Designing a minibinder against a peptidase C51 domain

A proline, set in a loop between an alanine and a lysine, marks the site examined here on a peptidase C51 domain-containing protein from the Parcubacteria group. The starting binder had 64 residues folded into three helices. All structures and binding outcomes below were computed, and none was measured.

Target sequence: MHSVLREEGYPVAMLATLLAFIEGSIGSKQYLRLYVQVQQDDQLTHKDVIDNGRFPCALFTSCHLTIMGLLMNGVHTNVTETVEDLYASGWYEIDEPTPGAVVLWAPKMASDEKPHRHIGFVLDDIHAVSTDGVTGRPTKHHVTYGETNGIPNRLIEAFFFHRLLCQ

Starting binder: MLTPKQQRLKDLAADFARELEYYREANRTGSPDAISEEDLRREVERAENRYGPDFARFLDEELQ

Predicted complex (target, then binder):
């Protein structure tokens, strides 16, 4: 059950604040690495599960949502767990790009020779912010990465929205 | 004979199907890359509903 964020007795303007956080993160190196501890035999080592900015999109998306109190289960490093937490946290599917929505793009072959779904935020009716596939940094781009013959260059699987962003 | 728009949709459906088949194989082998059959089904349904009947036909052909 999500609580409404408050400041000095006034409710936080959730959508405006989320969008400001997203825009403020553009170009950031914040999402390039996340280390986990790995125990092998009698040694503890660190492993970067983002792989130096190769796979930061779920971290980027879930970090903003966690800070805003819009995810129940915290920060995630993969798209599948992020989407599961969206449903568990009261997000629902919508048909259109709406500012503040989470956008899920269809799988596409990545540099590790595996398909990866991609996730980010809708900024307005034609723009999104998601981590760039080369730099790993959040960037503003067209919501379908442009079009060819009137057809999106990358397919969108879903948009998700949350009732607290309607206020 | 396909229009240029239909050919683009067909190419996209083929790419999408190839990528979905990776996850079907991962599910069959119990790979850590696996995603649930429910998620796969949901993704296909979303794409077909969003991109219309030509895309849906092309995707169904690829997945069979």
């Amino acid at each position: 059950m999500h609580s409404v964020l408050r400041e000095e007795g006034y409710p936080v303007a959730m959508l405006a604040t989320l969008l400001a956080f997203i825009e403020g993160s553009i170009g950031s190196k914040q999402y390039l690495r996340l280390y986990v501890q790995v125990q092998q035999d009698d040694q503890l080592t660190h492993k970067d599960v983002i792989d130096n900015g190769r796979f930061p999109c779920a971290l980027f998306t879930s970090c903003h949502l966690t800070i805003m109190g819009l995810l129940m289960n915290g920060v995630h490093t993969n798209v599948t767990e992020t989407v599961e937490d969206l449903y568990a946290s009261g997000w629902y599917e919508i048909d259109e790009p709406t500012p503040g929505a989470v956008v899920l793009w269809a799988p596409k072959m990545a540099s590790d020779e595996k398909p990866h779904r991609h996730i980010g935020f809708v900024l307005d009716d034609i723009h999104a912010v998601s981590t760039d596939g080369v730099t790993g940094r959040p960037t503003k781009h067209h919501v379908t990465y442009g079009e060819t013959n009137g057809i999106p260059n990358r397919l969108i699987e879903a948009f998700f929205f949350h009732r607290l962003l309607c206020q | 004979m396909l229009t240029p728009k239909q050919q683009r949709l067909k190419d996209l459906a083929a790419d999408f199907a190839r990528e979905l088949e990776y996850y079907r194989e991962a599910n069959r082998t119990g790979s850590p890359d696996a995603i649930s059959e429910e998620d796969l089904r949901r993704e296909v349904e979303r794409a077909e509903n969003r991109y219309g009947p030509d895309f849906a036909r092309f995707l169904d052909e690829e997945l069979q």

Each variant was built on the parent sequence, the best design up to that point, and compared with it. All mutations were in the binder. Residues numbered 64 or below are the binder's, and those with higher numbers are the target's.

1. The first variant combined D33N and R50Q. The binder's Asp33, in a loop, formed a salt bridge with the target's Lys114, while Arg50 in helix 2 hydrogen-bonded to the backbone of Asp95 and Ile156. On a first assessment, the pair seemed to hurt predicted binding. No reliable pose emerged, and the parent was kept. Both mutations removed a charge, but their effects could not be separated.

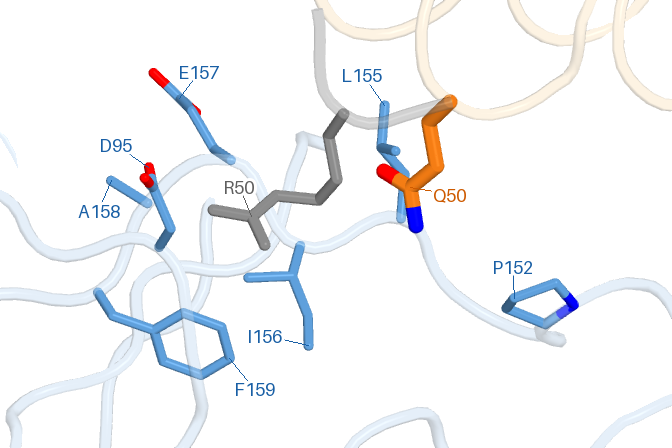
R50Q is shown near Asp95, Ile156 and Phe159, with the old side chain gray, the new one orange and target residues blue. These views use one predicted model apiece and draw its polar contacts as dashes; a bond that most other predictions lack is treated as absent in the text.

2. Next, P4L and D33T were examined. Pro4 in helix 1 only grazed Asn149, and Asp33 paired with Lys114. Predicted binding was diminished. The variant could not be placed with confidence, so no new contacts were available to explain the result.

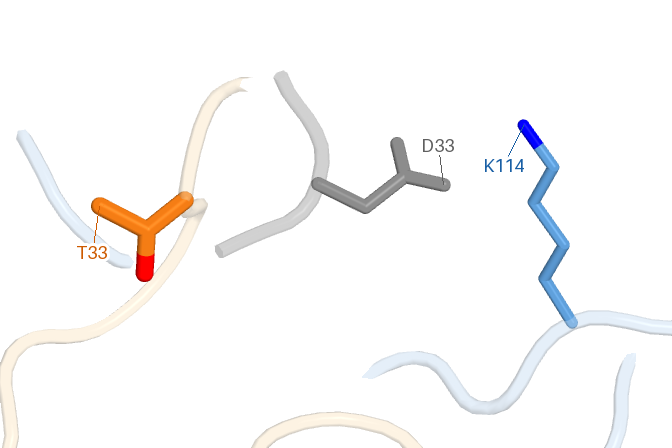
D33T is shown beside Lys114, with the variant laid onto the earlier pose.

3. R42Y and R50K altered helix 2, where Arg42 lightly touched Tyr87 and Glu93, and Arg50 lay against Ile156 and Phe159. Compared with the parent sequence, this variant was predicted to bind worse, and its pose was uncertain. Lysine keeps the charge of arginine but offers fewer hydrogen-bond donors, which may have mattered at position 50.

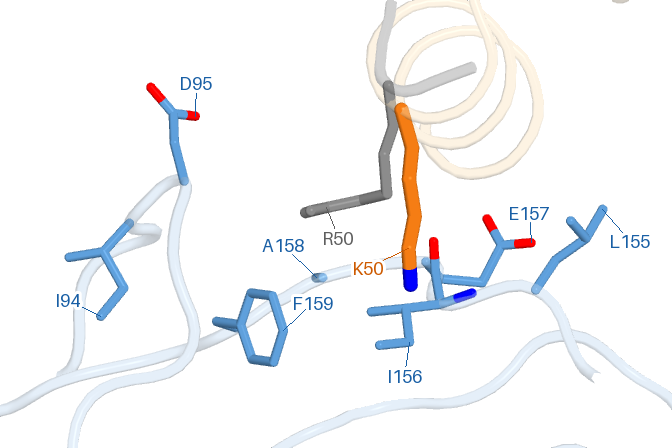
R50K is shown near Asp95, Ile156 and Phe159, with the variant laid onto the earlier pose.

4. Y22F was paired with R46K. Tyr22 in helix 1 rested on Lys114 and Pro115, while Arg46 in helix 2 hydrogen-bonded to Tyr87 and formed a salt bridge with Glu93. Introduced together, the mutations compromised the computed affinity and left no dependable pose. Although conservative, each removed hydrogen-bonding capacity, a possible cost.

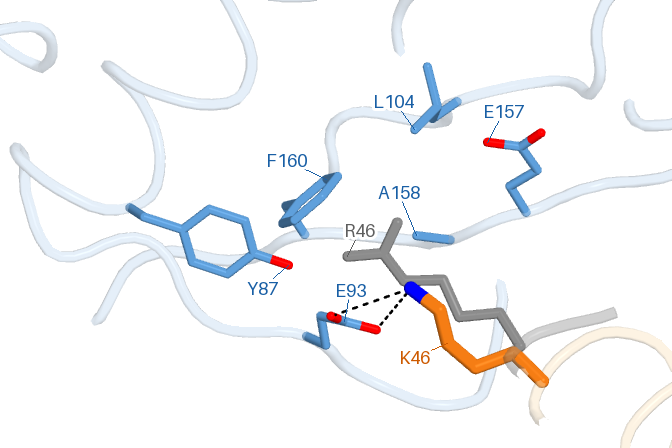
R46K is shown near Tyr87, Glu93 and Glu157.

5. This variant carried K5R, Y23M and D33V. Lys5 in helix 1 lay against Ile151, Tyr23 in the same helix covered Pro107 and hydrogen-bonded to the Pro115 backbone, and Asp33 paired with Lys114. The set appeared to weaken predicted binding. Without a trustworthy pose, the loss could not be traced to any one mutation.

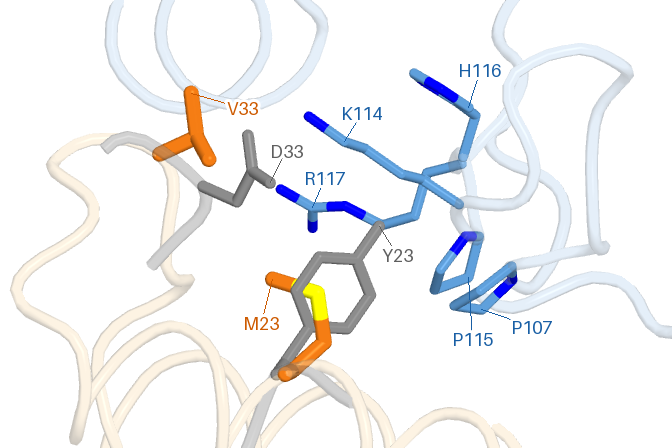
Y23M and D33V are shown near Pro107, Lys114 and Pro115, with the variant laid onto the earlier pose.

6. L9M and L12Y were examined in helix 1. Leu9 rested on Ile151, and Leu12 brushed Ile151, Pro152, Asn153 and Leu155. Modelled binding was reduced, with no clear placement on the target. A bulky tyrosine may have fitted poorly against this largely nonpolar patch, though the methionine could also have contributed.

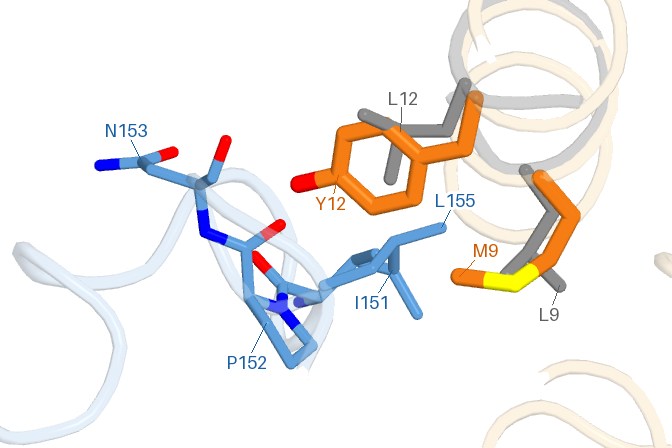
L9M and L12Y are shown near Ile151, Pro152 and Leu155, with the variant laid onto the earlier pose.

7. D33N was combined with I35S and F55L. Asp33 paired with Lys114, its loop neighbor Ile35 skimmed Thr80 and Arg117, and Phe55 in helix 3 lay against Leu155. The variant was expected to bind less well than the parent and had no settled pose. Shrinking two hydrophobic side chains may have given up useful nonpolar surface.

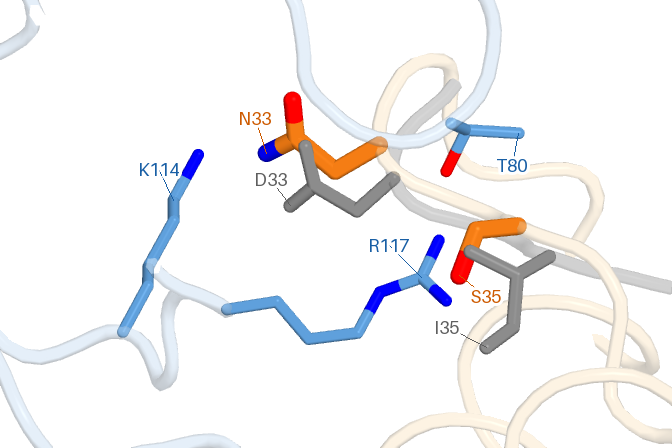
D33N and I35S are shown near Thr80, Lys114 and Arg117, with the variant laid onto the earlier pose.

8. L12Y came with A47G. Leu12 lay at the edge of the Ile151–Leu155 patch, and Ala47 in helix 2 made slight contact with Glu157. The predicted affinity fell, and the pose was again unreliable. Tyrosine at position 12 had now accompanied two losses, although glycine tends to destabilize helices and offered another explanation.

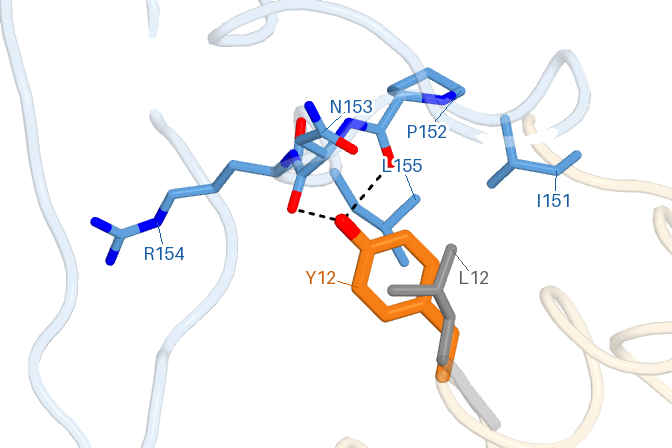
L12Y is shown near Ile151, Pro152, Asn153 and Leu155.

9. P4T, R8N and R46N were made together. Pro4 grazed Asn149, Arg8 in helix 1 lay across Thr148 and Ile151 and hydrogen-bonded to Asn153, and Arg46 engaged Tyr87 and Glu93. The combination seemed to harm predicted binding and yielded no firm pose. Short, neutral asparagines probably could not reproduce the reach of the arginines.

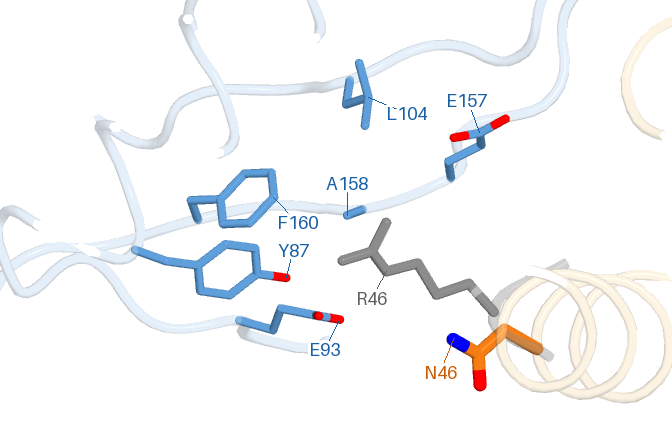
R46N is shown near Tyr87, Glu93 and Glu157.

10. Here R8N, Y23Q and R50F were examined. Arg8 hydrogen-bonded to Asn153, Tyr23 to the Pro115 backbone, and Arg50 to the backbone of Asp95 and Ile156. Computed binding was diminished, and the pose remained unresolved. A phenylalanine side chain cannot make the hydrogen bonds of Arg50, one possible cause among several. The starting design was still the parent.

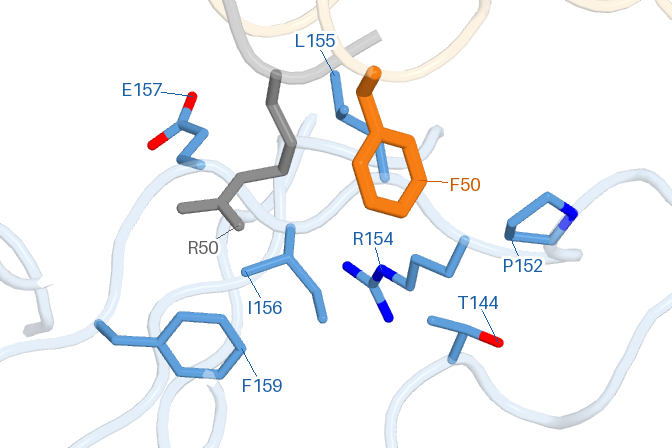
R50F is shown near Leu155, Ile156 and Phe159.

11. K5R and D33V were joined by E43T. Lys5 touched Ile151 and Asp33 paired with Lys114. Glu43 in helix 2 formed a salt bridge with Arg117 but also sat against the like-charged Glu157. This variant was predicted to bind better than the parent and replaced it. Arg5 stayed on Ile151, Val33 made no lasting contact, Thr43 hydrogen-bonded to Glu157, and Ile35 settled against Arg117. Variant 5 had shared K5R and D33V, so relief of repulsion at position 43 was a plausible explanation, although that variant also differed by Y23M. Neither of the two lost salt bridges appeared essential.

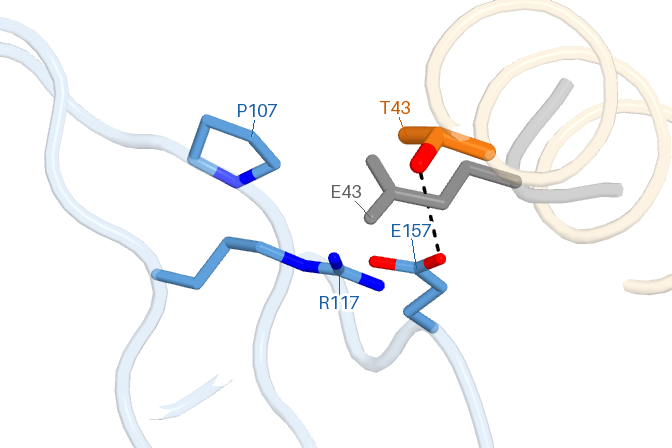
E43T is shown among Pro107, Arg117 and Glu157.

12. L9I, Y22E and R46K were introduced into the new parent. Leu9 rested on Ile151, Tyr22 covered Lys114 and Pro115, and Arg46 now formed salt bridges with both Glu93 and Glu157. The predicted affinity was severely compromised, and no credible pose remained. Losing the ring at position 22 or the guanidinium group at 46 could have been responsible, as could the branching of Ile9 within a helix.

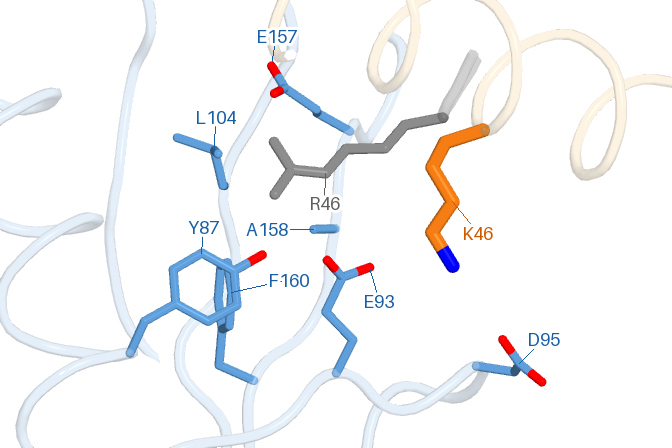
R46K is shown near Tyr87, Glu93 and Glu157.

13. E19Q and Y23M changed helix 1. Glu19 lay against Lys108, Met109 and Pro115 and hydrogen-bonded to the Met109 backbone, while Tyr23 covered Pro107 and Pro115. The pair appeared to help predicted binding greatly and was carried forward. Gln19 added packing on Pro107 and hydrogen-bonded to its backbone, whereas Met23 only brushed Pro115. Elsewhere, Pro4 and Arg8 gained hydrogen bonds to Asn149 and Pro152, and Leu12 met Leu155, though Arg46 released Tyr87 and Glu93. An amide can donate a hydrogen bond to a proline carbonyl and a carboxylate cannot, which may explain the gain. Y23M had also appeared in the unsuccessful variant 5, and its share was unclear.

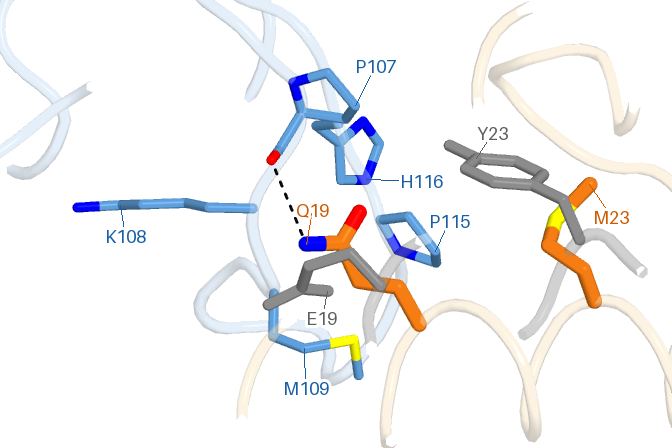
E19Q and Y23M are shown near Pro107, Lys108, Met109 and Pro115.

14. R18M, Y22F and Y51W were then examined. Arg18 in helix 1 lay on Met109, Tyr22 on Lys114 and Pro115, and Tyr51 in helix 2 on Ile151 and Leu155. Modelled binding was sharply diminished, and the parent was retained. Met18 lost steady contact, Phe22 kept the old partners, and Trp51 met Pro152, Leu155 and Ile156. The pose shifted, breaking the hydrogen bonds from Pro4 to Asn149 and Arg8 to Pro152. The larger tryptophan may have displaced the binder, or the contact with Met109 may have been needed.

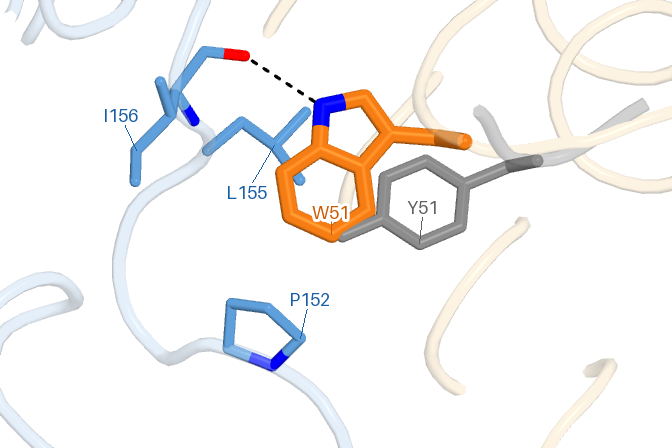
Y51W is shown near Pro152, Leu155 and Ile156, with the old binder laid onto the new pose.

15. L40F and T43L lay in helix 2. Leu40 just reached Pro107, while Thr43 touched Pro107 and hydrogen-bonded to Glu157. The variant was predicted to bind better than the parent and took its place. Phe40 now rested on Pro107, and Leu43 lay across Ala106, Pro107 and Glu157. Arg5 and the Ala34 backbone gained hydrogen bonds to Asn149 and Arg117, respectively. Fuller nonpolar cover of the proline probably outweighed the loss of the Thr43 hydrogen bond and the Arg46–Glu157 salt bridge, though neither mutation was tested alone.

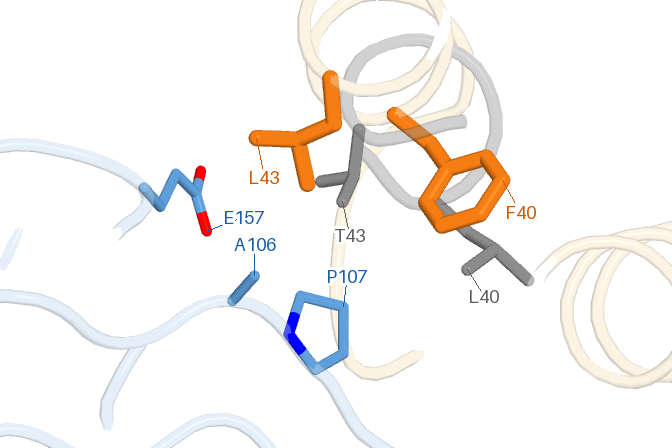
L40F and T43L are shown near Ala106, Pro107 and Glu157.

16. D11E accompanied Q19E in helix 1. Asp11 had no persistent target contact, whereas Gln19 hydrogen-bonded to the Pro107 backbone and touched Met109 and Pro115. The computed affinity was greatly compromised, so the parent stood. Glu11 also made no steady contact, and Glu19 lost both the hydrogen bond and its packing on Met109. The pose moved, and Pro4, Arg5 and Arg8 lost their hydrogen bonds to Asn149 and Pro152. Together with variant 13, this strongly suggested a preference for the neutral amide at position 19.

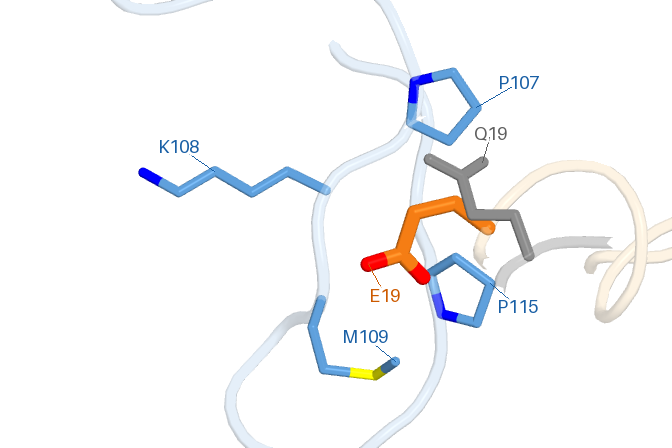
Q19E is shown near Pro107, Met109 and Pro115.

17. L12V, A47L and E48K were combined. Leu12 rested on Leu155, while Ala47 and Glu48 in helix 2 had no stable target partners. The set seemed to hurt predicted binding and was not kept. Val12 still touched Leu155, Leu47 reached Ala106, and Lys48 found no steady partner. However, Arg5 lost its hydrogen bond to Asn149, and Asp15 lost its hold on Met109. The added packing apparently did not compensate for these losses along helix 1.

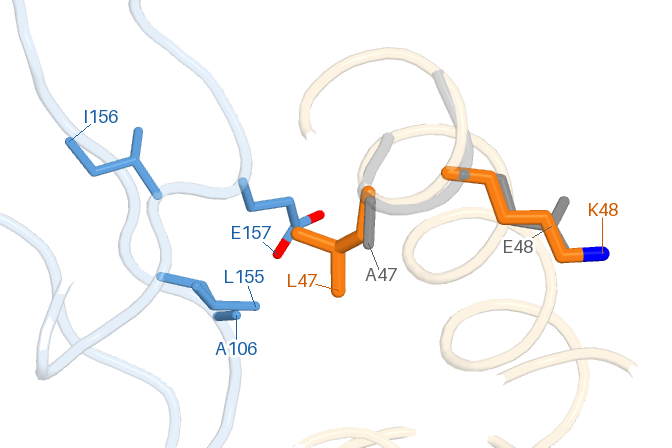
A47L and E48K are shown with Ala106, Leu155, Ile156 and Glu157, the old binder being laid onto the new pose.

The best design was variant 15, which differed from the start by K5R, E19Q, Y23M, D33V, L40F and E43L. It was predicted to bind far better than the starting binder, with a confidently modelled interface.

Final binder: MLTPRQQRLKDLAADFARQLEYMREANRTGSPVAISEEDFRRLVERAENRYGPDFARFLDEELQ

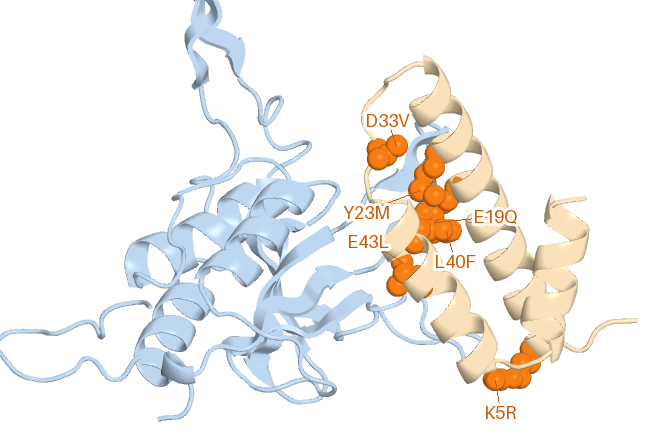
The whole final complex is shown with the target pale blue, the binder pale orange and the side chains that differ from the start as orange spheres.

The predictions favored a binder that surrounded the target's Pro107, with glutamine at position 19 to hydrogen-bond to its backbone and hydrophobic side chains at 35, 40 and 43 to cover it. Nearby, Asp15 and Arg18 held Met109, and Tyr22 lay on Lys114 and Pro115.

At the target's Thr148–Leu155 loop, the favored design used arginines at 5 and 8 to reach the backbone, with Leu9, Leu12, Phe16 and Tyr51 supplying nonpolar contact to Ile151 and Leu155. On helix 2, Asp39 paired with Arg117, Arg42 paired with Glu93, and Arg46 hydrogen-bonded to the backbone of Ile156 and Glu157.

The predictions argued against glutamate at position 19 and, less firmly, at 43 beside the target's Glu157. Replacing Arg8, Leu9, Leu12, Tyr22, Arg46 or Arg50, or enlarging Tyr51, was also disfavored, although these mutations always came with others. They did not require the charge at position 33 or the tyrosine at 23, and on balance favored close packing and hydrogen bonds to the target backbone over keeping every salt bridge.